Engineer: A histidine sits on a loop beside the strands of our target, the bacterial ribosome hibernation promoting factor, and a 64-residue minibinder is modelled against it.

The target sequence is MDIRIQAIHFDATEQLKAFIQKKLEKLTRFADDIQAAEVVLKVVKPEVSNNKEASIKLKVNGADFFVDKTGNSFEESVDLCIDVLKRKLEKHKEA

The starting binder is GDEDLRKINSLFEKFEKGILTKEQTRTLLKAVIMNSEYRDKYTDEDLDFAFDVHFSMIEHRLAQ

Co-folded model of the target and the binder:
Amino acid sequence: MDIRIQAIHFDATEQLKAFIQKKLEKLTRFADDIQAAEVVLKVVKPEVSNNKEASIKLKVNGADFFVDKTGNSFEESVDLCIDVLKRKLEKHKEA
Amino acid sequence: GDEDLRKINSLFEKFEKGILTKEQTRTLLKAVIMNSEYRDKYTDEDLDFAFDVHFSMIEHRLAQ
């Protein structure tokens, strides 16, 4: 699985990038045909809490899956995205 | 700063509403970043990657 992570208008730490990579690699437990994960991180509505958006495009053989989630940290937002992607991958296998 | 983040979000919203084309939106987004404190943090290709993921996400939503 090829993983690319890009932050918009902030500096993502190497620790954050490693966290995201580890979480995405675990998705291979739910599908063996994942080709790539494209991750974009940005802050939305800087005046409020719960403003860390993670957007993930997962490229699987025969389909692309899209999810975005906003949380109080990028780690939380990625975890929320992973939960959705797990369910999407499970449904894709059943079809 | 914070004003840059608001401009970025507004530009994506205008693209989703059909007010701006994808290429108009891309050009304006790049201008915001190039006039920000992060102008030296990204290659043009990094920005195109990030913006294209977001454009694809919006296009997917509109097609639903």

Analyst: That histidine is the target's H9, which lies between the binder's first helix and a binder loop. The binder's third helix runs across the target's strands, from R4 to F66 and D68. All structures here, and all verdicts on whether binding rises, falls or holds, are computed rather than measured. Each mutant is compared with the template, the best design so far.

Engineer: What does M57K do in the third helix?

Analyst: Predicted binding is far weaker. The methionine rests against the target's S55, F66, V67 and D68, while the lysine mutant cannot be placed reliably. A charge may be poorly suited to this partly nonpolar patch, despite the acidic D68.

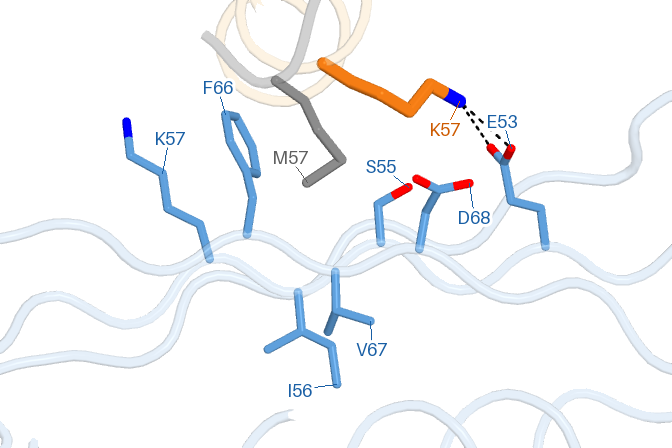
M57K is shown near target S55, F66, V67 and D68, with the old side chain gray, the new one orange and target residues blue. In every panel, a dashed line is a polar contact in that particular model; only those that persist from model to model count as bonds in the text.

Engineer: And A50M together with M57H?

Analyst: The pair comes out ahead in the prediction and becomes the template. Binder M50 touches the target's Q6 and I8, as alanine does, though not V40. Binder H57 keeps target S55, F66 and D68 and trades V67 for I56 and K57. The first helix also gains contacts with target I8 and the V43 backbone. This mutant alone cannot divide the credit.

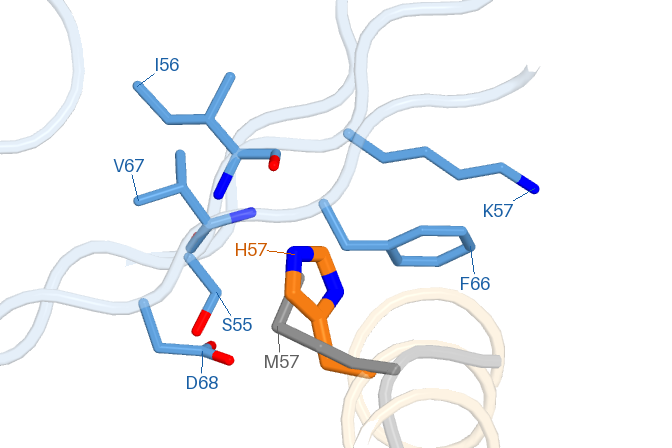
M57H is shown with target S55, I56, K57, F66 and D68.

Engineer: What if M50A restores the alanine?

Analyst: That is predicted to bind worse, so M50 stays. Both side chains reach the target's Q6 and I8, but alanine presumably covers less of them, and binder D46 loses a hydrogen bond to Q6. This isolates a contribution from methionine, at least alongside binder H57.

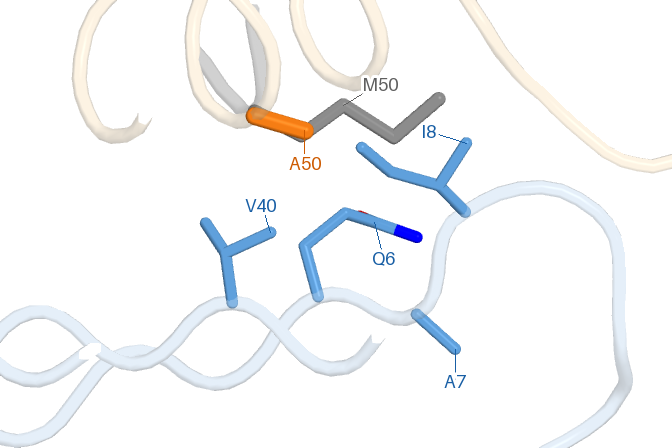
M50A appears beside target Q6, I8 and V40.

Engineer: How does H57V fare?

Analyst: It is computed to be favorable and is carried forward. Valine keeps the target's F66 and D68 while giving up S55, I56 and K57, and binder M50 now reaches target V40. A compact nonpolar side chain may let the helix settle better against the strands, even though it touches less of the target itself.

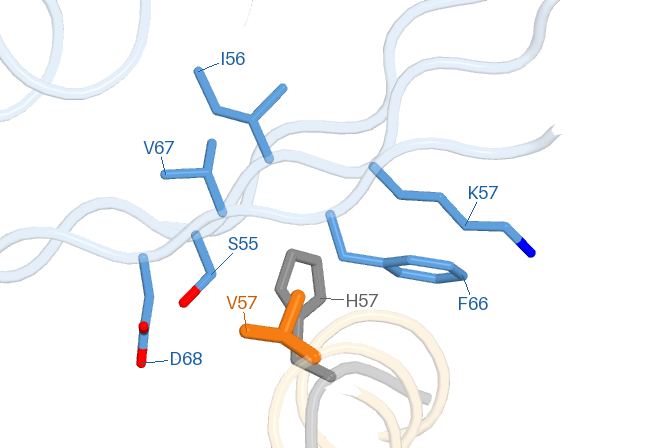
H57V is drawn among target S55, I56, K57, F66 and D68.

Engineer: What about D2F with F49W?

Analyst: This mutant is expected to be a weaker binder. Position 2 lies against the target's P46 either way. Tryptophan retains the contacts of binder F49 with target R4, Q6 and E38 and adds I5, but binder D46 loses its salt bridge to R4 and its hydrogen bond to Q6. The larger ring may disturb those polar neighbors, though neither mutation is tested alone.

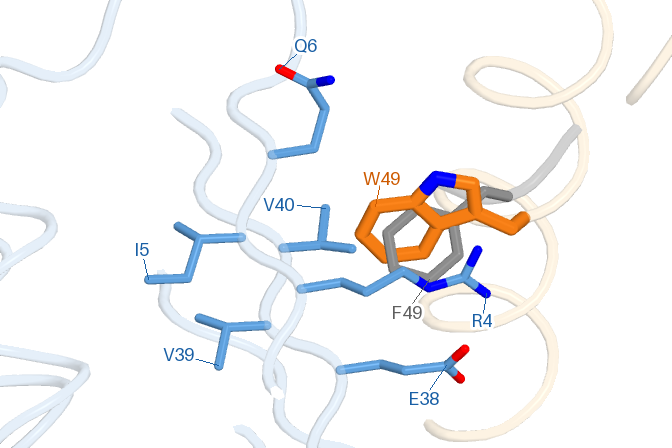
F49W is shown against target R4, I5, Q6 and E38.

Engineer: And A31S, in the second helix?

Analyst: Predicted binding is about the same, and the template keeps alanine. Neither side chain makes a lasting contact with the target, which probably explains why the added hydroxyl matters so little.

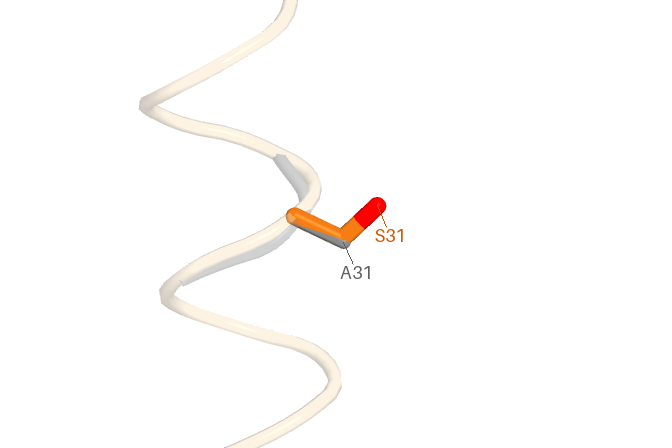
A31S is shown with no target residue close enough to draw.

Engineer: What happens with F12N and H54F?

Analyst: Together they come out behind in the prediction. Binder F12 lies against the target's I8 and K42, whereas asparagine only grazes K42. Position 54 contacts K42 with either ring. Binder I33 also loses target H9, and binder M50 loses V40. Removing nonpolar cover from target I8 is a plausible cost, but H54F could contribute too.

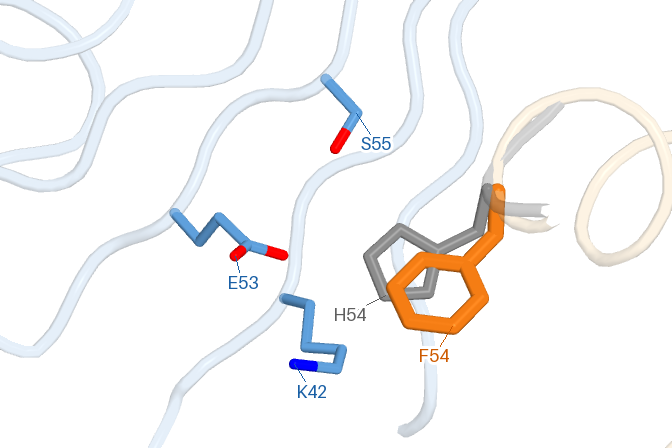
H54F appears near target K42, E53 and S55.

Engineer: How about Y38K with F49Y?

Analyst: The combination is computed to be strongly unfavorable. In the template, the binder's loop residue Y38 leans on target H9 and F10, and F49 covers target R4, Q6 and E38. The mutant has no dependable bound arrangement, so contacts cannot tell us whether the lost ring at 38 or the added hydroxyl at 49 matters more.

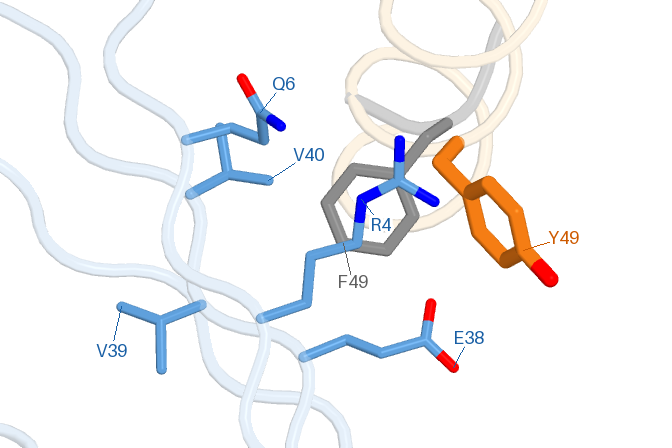
F49Y is drawn with target R4, Q6 and E38.

Engineer: What does F49D do alone?

Analyst: It is predicted to bind far worse. Aspartate forms a salt bridge with the target's R4, but the ring's packing against R4, Q6 and E38 disappears. Binder E45 loses its own bridge to R4, and binder D46 swaps its hydrogen bond to Q6 for one involving backbone. The new charge pair apparently cannot replace a broad aromatic surface, and target E38 may repel another acid.

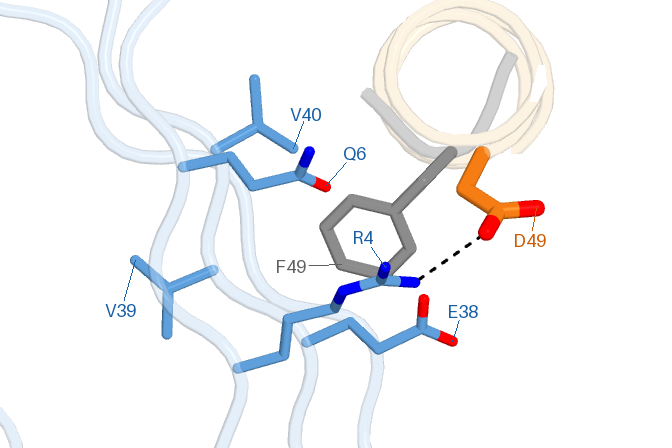
F49D is shown beside target R4, Q6 and E38.

Engineer: And F12E combined with Y42H?

Analyst: Predicted binding is much weaker. Glutamate at 12 stays against the target's K42 and adds a salt bridge to it, but leaves target I8. Binder Y42 hydrogen-bonds to the backbone of target A7 and H9, while histidine reaches only A7. Binder K41, E45 and D46 lose polar contacts too. The shorter side chain may anchor the loop less well, though the two effects cannot be separated.

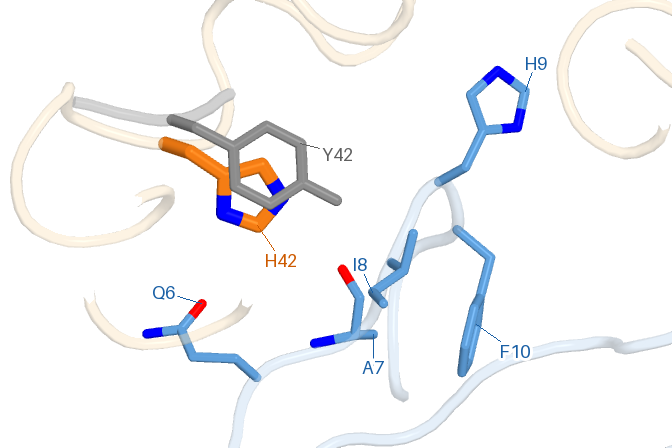
Y42H appears alongside target A7, I8, H9 and F10.

Engineer: What about F49I?

Analyst: It comes out far behind in the prediction. Isoleucine touches the target's R4 but misses Q6 and E38, and the links from binder E45 to R4 and binder D46 to Q6 are lost. Being nonpolar seems insufficient here. The reach and flat face of phenylalanine probably suit lying across these long side chains.

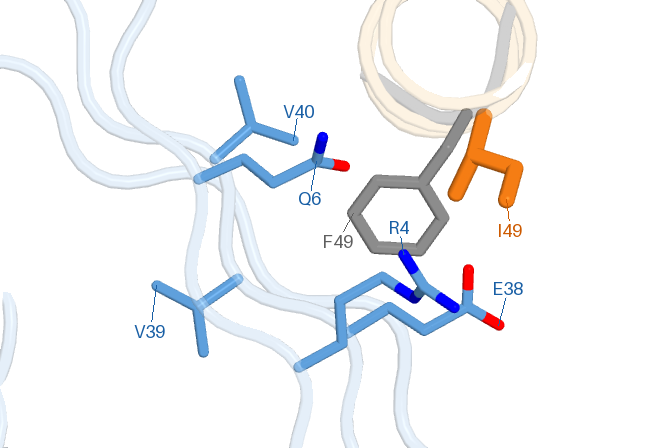
F49I is drawn near target R4, Q6 and E38.

Engineer: How does H54V compare?

Analyst: This mutant is expected to be a stronger binder and becomes the template. Histidine lies against the target's K42, whereas valine contacts V40, and binder F51 gains a contact with target I8. The likely benefit is a more continuous nonpolar face over target I8 and V40, a patch that binder M50 already covers in part.

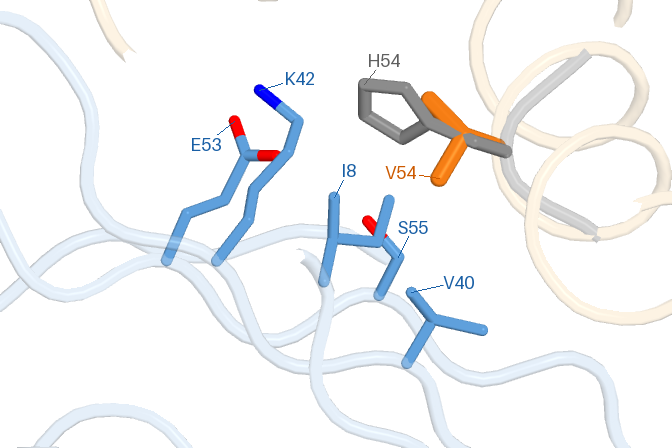
H54V is shown with target I8, V40 and K42.

Engineer: And H60K, farther along that helix?

Analyst: It is predicted to bind much worse. Binder H60 rests on the target's F66, and with lysine no trustworthy placement emerges. A contact between rings may be important there, or the target's nearby K88 may repel the added charge, but both explanations are tentative.

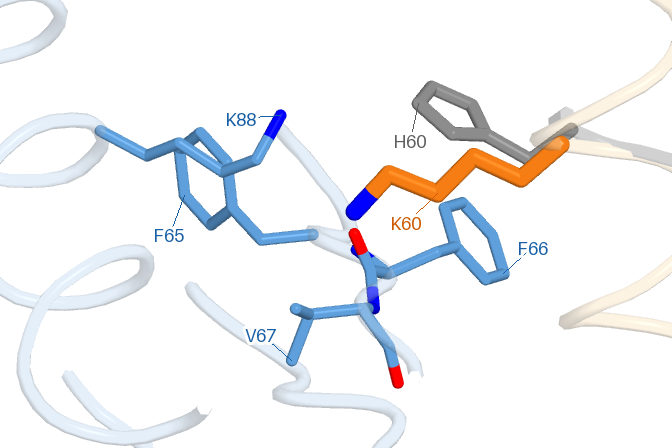
H60K, overlaid on the template's pose, is shown near target F66 and K88.

Engineer: What do G1Y and K41R do together?

Analyst: They are computed to be unfavorable. Binder G1 only brushes the target's H9, and tyrosine finds no consistent partner. Arginine preserves the salt bridge from binder position 41 to target D11 but lacks lysine's hydrogen bond to the F10 backbone. Binder R6 also stops packing against target P46. Keeping the charge may not keep the geometry, although G1Y could share the blame.

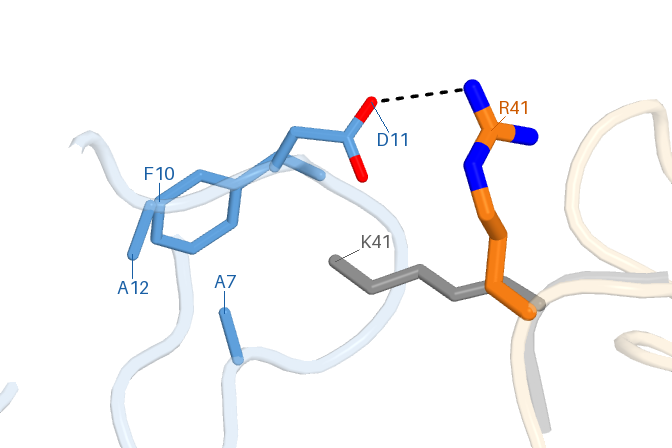
K41R appears beside target F10, D11 and A12.

Engineer: What about E37P in the binder's loop?

Analyst: The prediction is essentially unchanged, so E37 stays. Either residue makes only glancing contact with the target's H9. Binder D46 loses its hydrogen bond to target Q6 here as well, which suggests that this loss alone does not explain the setbacks in other mutants.

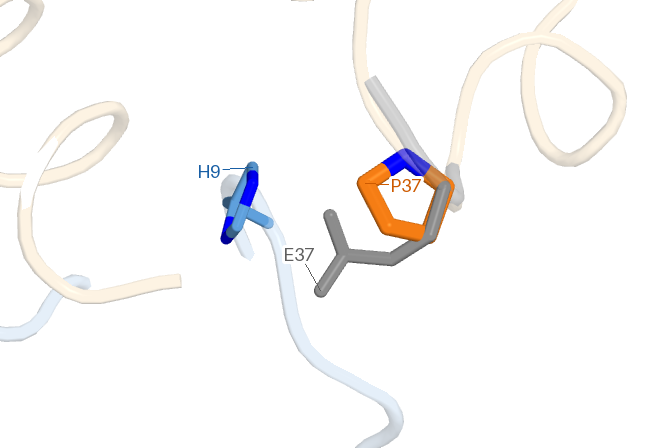
E37P is drawn with target H9.

Engineer: And Y42F?

Analyst: Predicted binding is far weaker. Removing the hydroxyl eliminates the hydrogen bonds to the backbone of target A7 and H9, leaving a ring that scarcely reaches Q6. Hydrogen bonds from binder N9 to target K42 and from binder D46 to Q6 also go. Since only the hydroxyl differs, it probably helps hold the whole binder in register.

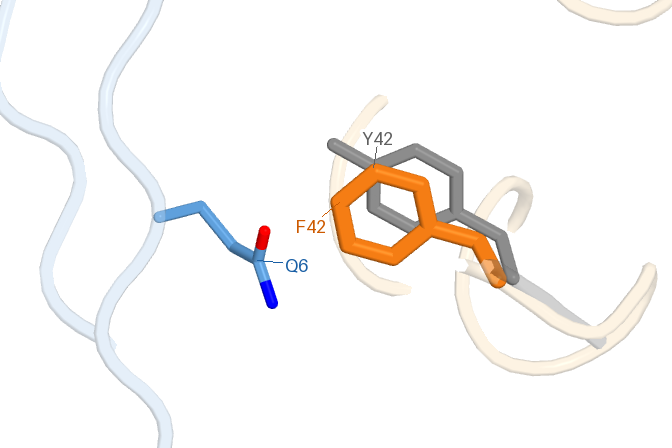
Y42F is shown near target Q6, with the template overlaid on the mutant's pose.

Engineer: How does D2N fare?

Analyst: It comes out level in the prediction, and the template keeps D2. Both side chains sit against the target's P46, so the negative charge appears unnecessary for that contact.

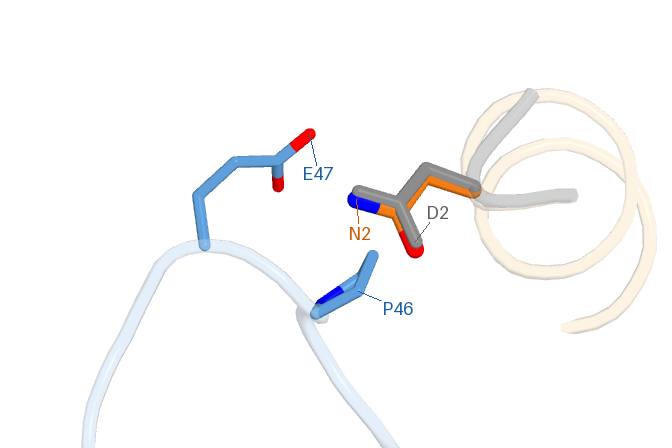
D2N appears next to target P46 and E47.

Engineer: Which design is best overall?

Analyst: The one carrying A50M, H54V and M57V relative to the start. It is predicted to bind far better than the starting binder, and its interface is modelled with confidence.

Its sequence is GDEDLRKINSLFEKFEKGILTKEQTRTLLKAVIMNSEYRDKYTDEDLDFMFDVVFSVIEHRLAQ

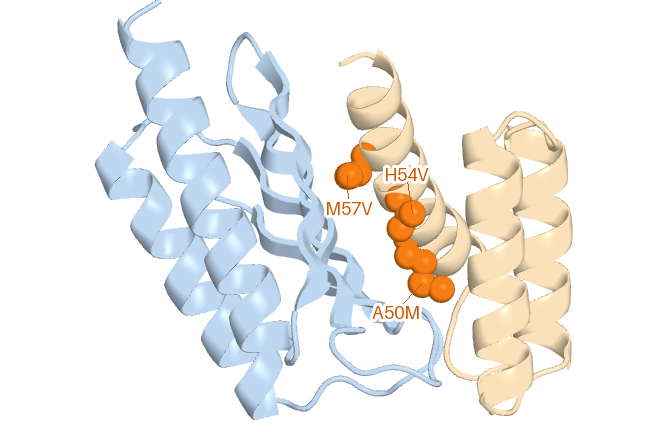
The final complex is shown with the target pale blue, the binder pale orange and the side chains changed by A50M, H54V and M57V as orange spheres.

Engineer: So what does this target want from a binder?

Analyst: The predictions favor a nonpolar helix face fitted to its strands. That means methionine at binder position 50 over target Q6, I8 and V40, valine at 54 on V40, and valine at 57 beside F66 and D68. They also favor keeping phenylalanine at 49 across target R4, Q6 and E38, histidine at 60 on F66, and tyrosine at 42, whose hydroxyl bonds to the backbone of A7 and H9.

Binder F12, Y38 and K41 look worth keeping, though that evidence comes from paired mutations. Around them, the modelled salt bridges join binder E45 and D46 to target R4, binder R6 to target E47, and binder R61 to target D68. Binder positions 2, 31 and 37 tolerate asparagine, serine and proline respectively. The predictions argue against lysine at 57 or 60, aspartate or isoleucine in place of the ring at 49, and removing the hydroxyl at 42.